User: What chemical problem does this site pose for a binder?

Model: The target, a response regulator from Pseudoroseomonas, presents a hydrophobic patch bordered by charged side chains, most of them acidic. A binder has to cover the greasy surface while accommodating charges that are costly to strip of water. All structures here are computed, and each outcome is inferred from how a prediction model scores the interface rather than measured.

The target sequence is: MDDTAGPGPPHPCPRTPPAMPTAGSHVVIVDDDPDVCDALRFLLEADGRAARGYASAPEFLRAAPGEDIACLVLDYRLPDRNGLDLARQARALGIAAPILLIAGSPDPGLQQRAERLGIRHVLAKPLADDTLLQAIRDSLGPQDSGQPPTVS

The starting design, a 69-residue minibinder that contacts the target through two helices, is: RRRRENFSEEVRRIFREILRELREEFREESRDGGSDEFRREIARMIINLFRLFSRIAEEEERREERERQ

The two are predicted to dock like this:
Amino acid sequence: MDDTAGPGPPHPCPRTPPAMPTAGSHVVIVDDDPDVCDALRFLLEADGRAARGYASAPEFLRAAPGEDIACLVLDYRLPDRNGLDLARQARALGIAAPILLIAGSPDPGLQQRAERLGIRHVLAKPLADDTLLQAIRDSLGPQDSGQPPTVS
Amino acid sequence: RRRRENFSEEVRRIFREILRELREEFREESRDGGSDEFRREIARMIINLFRLFSRIAEEEERREERERQ
Repeated sequence: MDDTAGPGPPHPCPRTPPAMPTAGSHVVIVDDDPDVCDALRFLLEADGRAARGYASAPEFLRAAPGEDIACLVLDYRLPDRNGLDLARQARALGIAAPILLIAGSPDPGLQQRAERLGIRHVLAKPLADDTLLQAIRDSLGPQDSGQPPTVS
Repeated sequence: RRRRENFSEEVRRIFREILRELREEFREESRDGGSDEFRREIARMIINLFRLFSRIAEEEERREERERQ
């Protein structure tokens, strides 16, 4: 009688791991084109964000347990696996960070499969202007504190 | 598929050189307390450069396909 009650979302838990990345959190990019990695790292740096790039899935997977990942940006076509397989492997390693997928010619089935893994952003190459930065910002939440002071 | 790689390699080299120069300017202005306006301008330049590079690469592939016909 107890199992069908399932997924009522309760009040938010008061314990929150750092909801706002401060120092040490990186946007991680995995793309086998080193020029793309370098351009995206610089773009994020200019936007005030720390970023790190890996040119191969094996290098990323080896480093991943020691990385403090704020957001993971994966190319769909990698030489040895597709980006969905890499996302699954990152989840198996315990990475809970938001994942964005970049694909050159995504088919309709790709979007559905990405959504089943909780990937809400599948972006087309060449990357549109603000689309990547906006997707990263949406995944990380706002960094500026325009809130007025409360109480007293 | 044959030998038009020299154009693509030259375009990629120019892309890298422009990025390097922008990064040097970014570092110099950041040392002088660069403004948010400057940072947005640099980001806009990087995005535009990225789009131009991608469009040129696609146009070269289309040109090669037409020469095959």

User: Taking that as the parent sequence, what does R12->E do in the binder's first helix?

Model: It is predicted to impair binding severely. R12 forms salt bridges with target D33 and D35, whereas the variant cannot be placed with confidence. Glutamate probably turns attraction to these aspartates into repulsion.

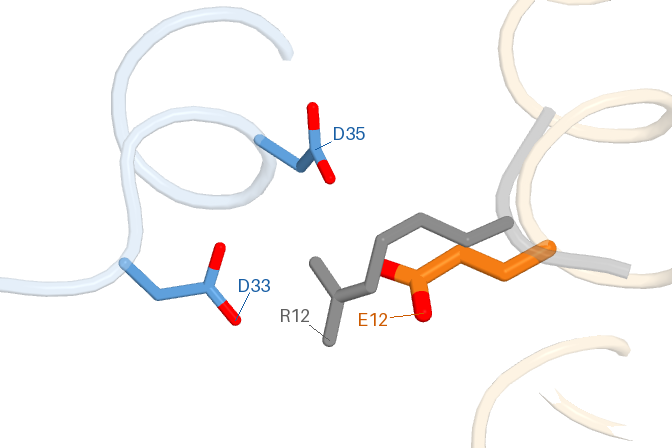
R12->E, laid onto the parent's pose near target D33 and D35, with the old side chain gray, the new one orange and target residues blue. Here and below, any dashes link polar atoms that lie close in one sampled model; some don't hold up in repeat predictions, and the text doesn't count them.

User: And R23->N, farther along that helix?

Model: The calculation strongly disfavors it. R23 pairs with target D38 and E45 and lies against F42, although the like charge of target R41 is nearby. No reliable pose emerges with asparagine, which presumably lacks the reach and charge for that role.

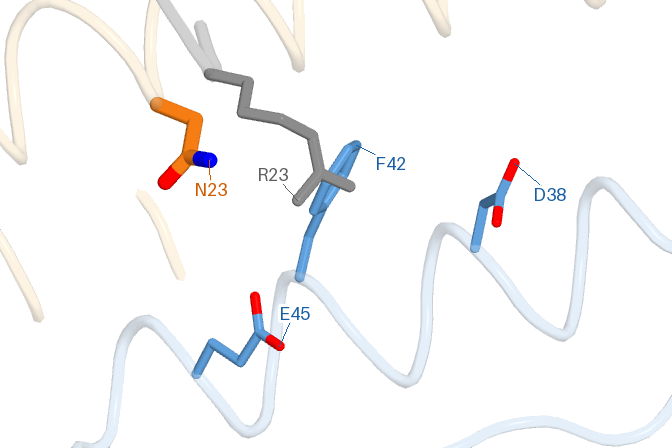
R23->N beside target D38, F42 and E45.

User: What about R39->Q, in the second helix?

Model: This variant is far inferior by the score, and its position on the target is uncertain. R39 only grazes target A46, so the contacts do not explain such a large loss.

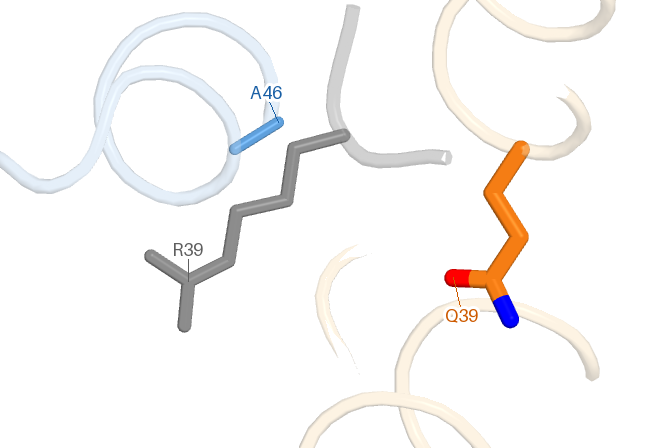
R39->Q, laid onto the parent's pose near target A46.

User: How does R39->D compare with the parent sequence?

Model: It is predicted to destabilize the complex greatly, again leaving no dependable pose. Since both neutral and acidic replacements fare badly, arginine's charge may matter near this acidic surface more than its faint contact with target A46 suggests.

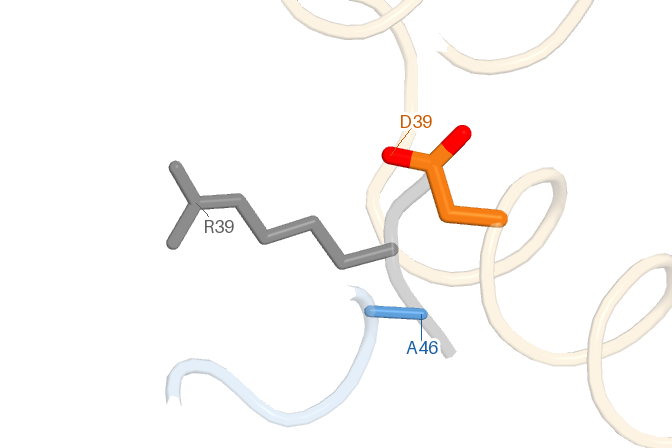
R39->D near target A46.

User: What happens with A43->W, one helical turn on?

Model: The change is heavily disfavored by the calculation. The alanine just brushes target L43 and A46, and the tryptophan variant has no convincing placement. A broad, rigid ring may not fit there.

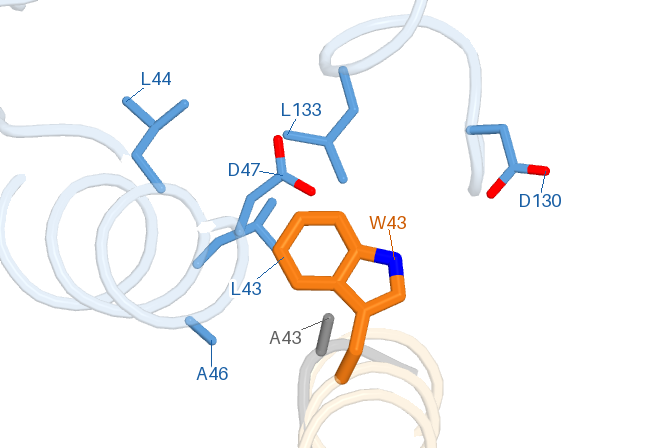
A43->W, laid onto the parent's pose near target L43, L44, A46, D47, D130 and L133.

User: Back in the first helix, how does R23->K fare?

Model: It is predicted to impair binding. Lysine keeps the charge, yet the pose becomes uncertain. Arginine's flat guanidinium group may be better at bridging target D38 and E45 while resting on F42.

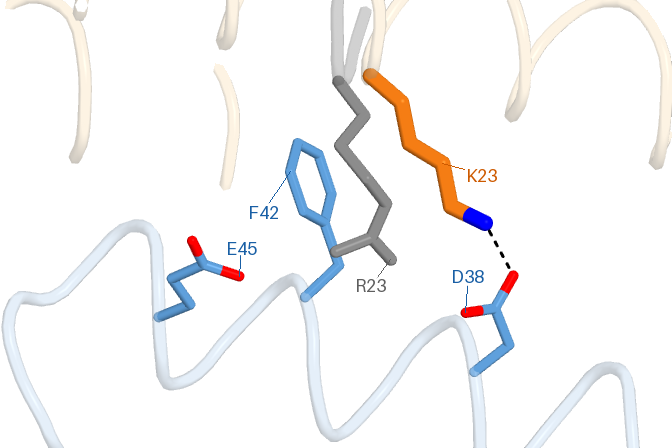
R23->K beside target D38, F42 and E45.

User: And R16->M, in the same helix?

Model: By the score, it is much inferior. R16 leans on target D35 and forms a salt bridge with it, while the variant finds no trustworthy pose. Methionine is similarly long and flexible, which points to the missing charge.

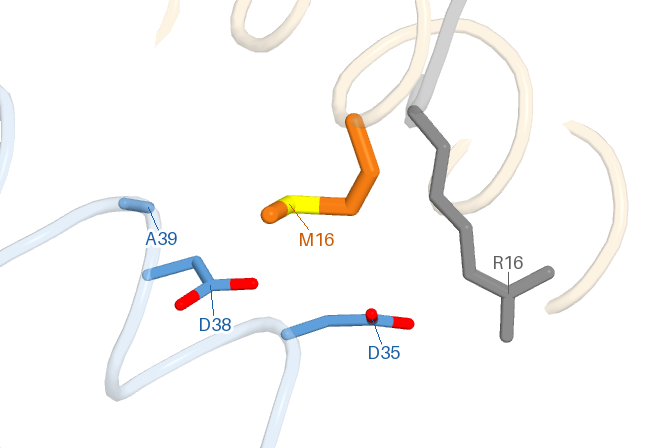
R16->M near target D35, D38 and A39.

User: What does R16->L give?

Model: A large predicted loss of stability for the complex, with the placement again unresolved. Leucine suits a helix but cannot pair with target D35, so the lost salt bridge is again the likely cause.

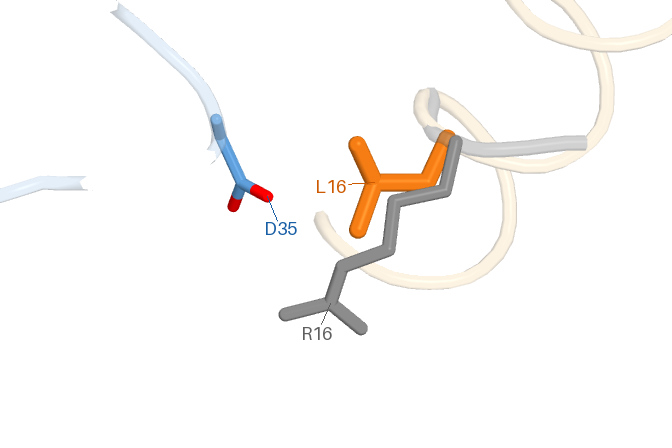
R16->L beside target D35.

User: What about R23->A?

Model: The calculation disfavors it, and yields no firm pose. Alanine cannot reach target D38 or E45 and offers little to F42. All the replacements suggest a preference for arginine itself, though the contacts do not say why asparagine costs more than alanine.

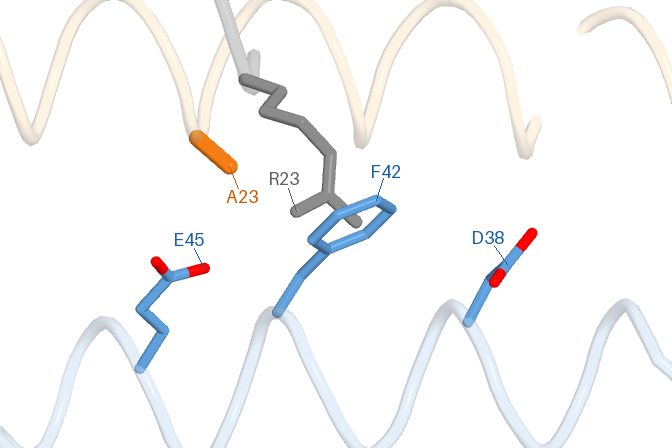
R23->A near target D38, F42 and E45.

User: How does I46->V do, in the second helix?

Model: Predicted binding is essentially unchanged. Valine sits against target F42 and L43 as isoleucine does, and binder F53 gains contact with target D35. A slightly smaller hydrophobic side chain seems tolerable, but the parent sequence keeps I46.

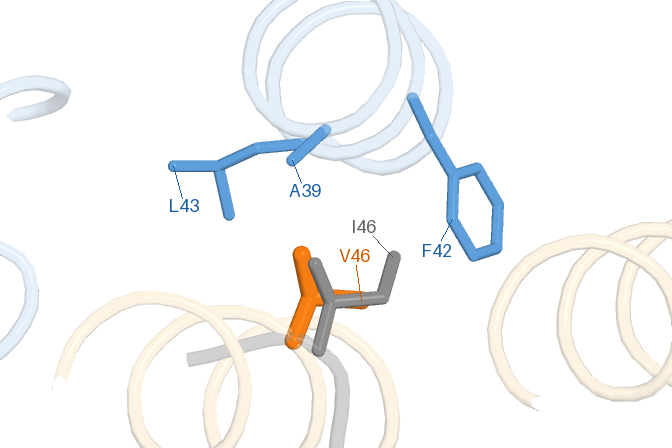
I46->V beside target A39, F42 and L43.

User: And A43->K?

Model: This is predicted to improve binding. Where alanine hardly meets the target, lysine lies along its L43, A46 and D47 and forms a salt bridge with D47, despite the nearby positive charge of R137. Binder L19 also gains contact with target F42. Unlike tryptophan, a slender chain can apparently thread across this surface and deliver a charge. K43 joins the parent sequence.

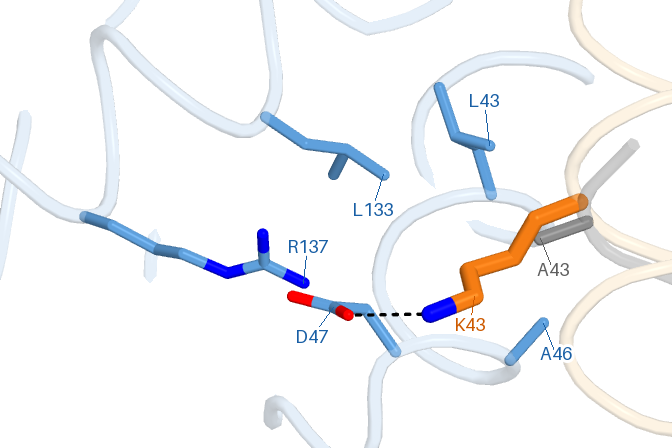
A43->K among target L43, A46, D47, L133 and R137.

User: What does R23->K do in this new background?

Model: It is inferior by the score here too. Lysine retains the salt bridge to target D38 and the contact with F42, but loses the hydrogen bond that arginine makes to the D38 backbone in this parent. Binder L22 also comes away from target F42. Charge alone seems insufficient.

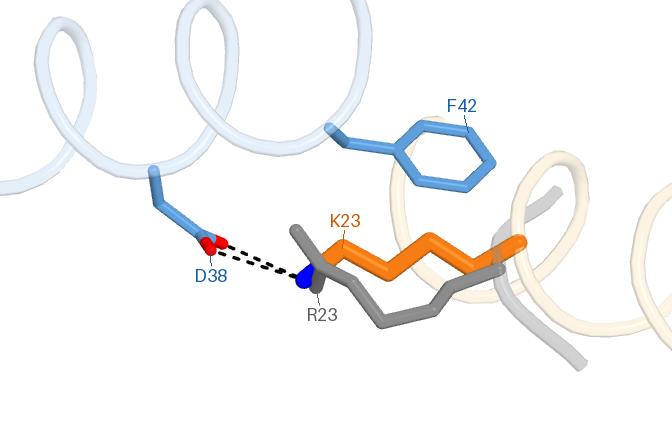
R23->K beside target D38 and F42.

User: What about R16->Y?

Model: It is predicted to destabilize the complex markedly. Tyrosine touches target D35, V36 and A39, but gives up the salt bridge, and the binder shifts. Binder R20 now pairs with target D35 while R12 stops doing so, and binder K43 and I47 leave target L43. As with methionine and leucine, packing apparently cannot replace the charge.

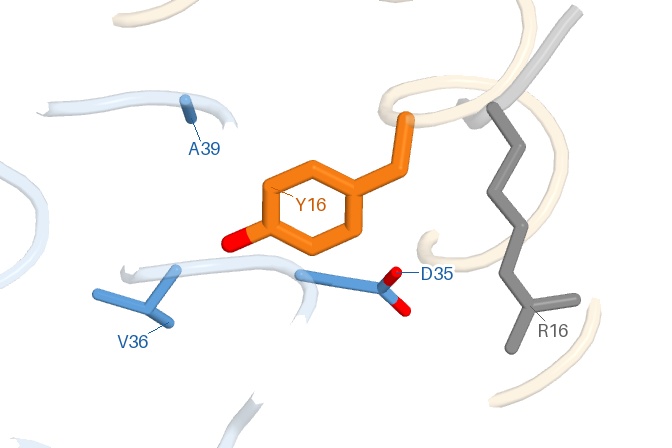
R16->Y beside target D35, V36 and A39.

User: And L19->W, a turn farther on?

Model: This one is disfavored by the calculation. Tryptophan meets target A39 and F42 just as leucine does, but binder I42 loses target F42, and binder K43 loses target L43. The larger ring may prop the second helix away from the surface.

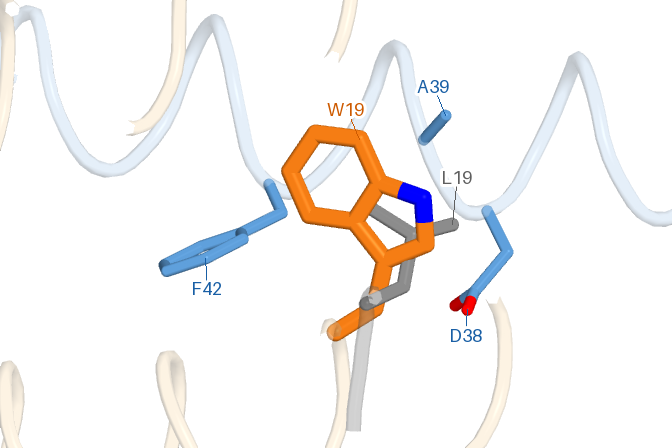
L19->W beside target D38, A39 and F42.

User: How does I46->E turn out?

Model: It is predicted to weaken binding sharply, and no credible pose remains. Isoleucine covers target F42 and L43, so glutamate would probably bury a charge against nonpolar side chains. Together with valine, it suggests that this position needs hydrophobic character more than an exact size.

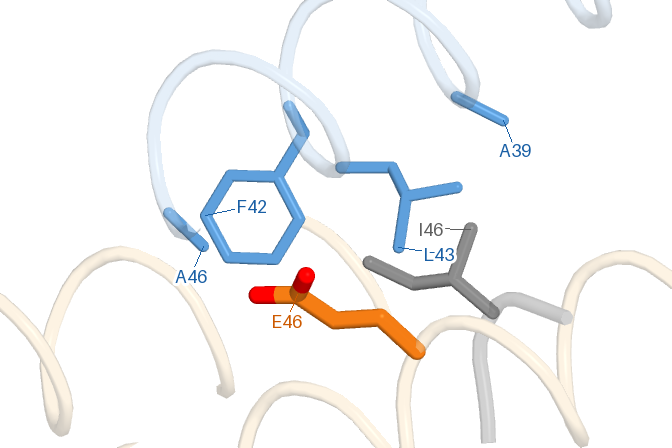
I46->E near target A39, F42, L43 and A46.

User: What about F50->L, on the next turn of the second helix?

Model: It is predicted to stabilize the complex. Phenylalanine contacts target V36, L40 and L127, while leucine keeps V36 and L40 and trades L127 for A39. The smaller side chain may nestle more closely against the target's helix. L50 is carried forward with K43.

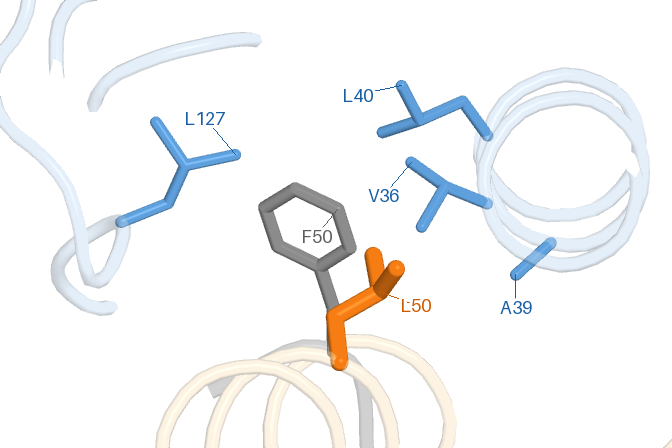
F50->L among target V36, A39, L40 and L127.

User: And F15->H, in the first helix?

Model: The variant is superior by the score, and becomes the parent sequence. F15 touches target D35 and A39 in the starting design, but by now neither it nor histidine makes a consistent contact, so the effect looks indirect.

Elsewhere, binder L50 reaches target L127, binder E61 meets target R77, and binder E60 approaches the like charge of target D33. Binder R16 packs less against target D35, and binder I42 leaves target F42. These mixed adjustments do not clearly explain the gain.

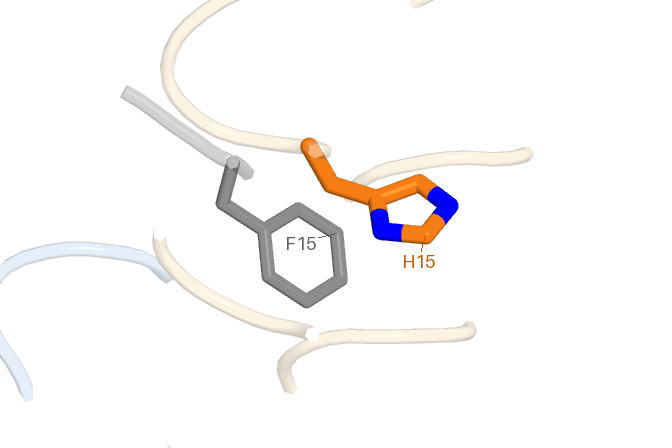
F15->H, with no target residue close enough to be drawn.

User: What does E58->Q do, late in the second helix?

Model: The calculation is about indifferent to it. Glutamate skims target G104, S105 and K125, whereas glutamine hydrogen-bonds to the G104 backbone and rests against K125. Binder R68 also comes near target R77, another positive charge. The new contacts bring no clear net benefit, and E58 stays.

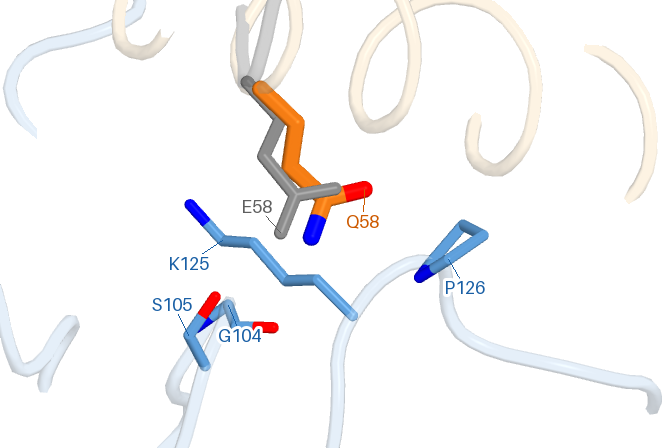
E58->Q near target G104, S105, K125 and P126.

User: Which design comes out best overall?

Model: The one carrying A43->K, F50->L and F15->H. It is far superior to the starting design by the score, and its interface is predicted with confidence.

Its sequence is: RRRRENFSEEVRRIHREILRELREEFREESRDGGSDEFRREIKRMIINLLRLFSRIAEEEERREERERQ

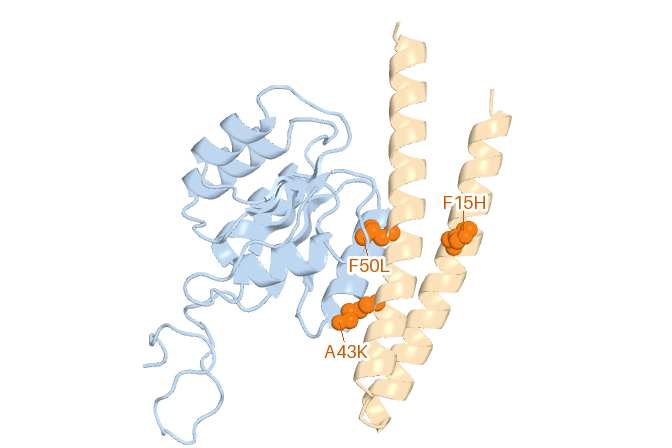
The final complex, with the target pale blue, the binder pale orange and the side chains that differ from the start as orange spheres.

User: So what does this target want from a binder?

Model: The predictions favor positive side chains facing its acidic border. That means binder R12 at target D33 and D35, R16 at D35, R23 at D38 and F42, and K43 at D47. Arginine is also preferred at binder position 39, which hydrogen-bonds to the backbone of target A46 in the final model. Binder R51 pairs with target D129, though no variant tests it.

For the hydrophobic center, around target V36, A39, L40, F42 and L43, they favor medium-sized aliphatic side chains on the binder: leucine at 19 and 50, and isoleucine or valine at 46. Binder L22, F26, I47 and F53 add untested packing, and histidine is preferred to phenylalanine at 15 for unclear reasons.

The calculations argue against removing or reversing the tested positive charges, substituting lysine for R23, placing an acid at binder position 46, or putting tryptophan at 19 or 43.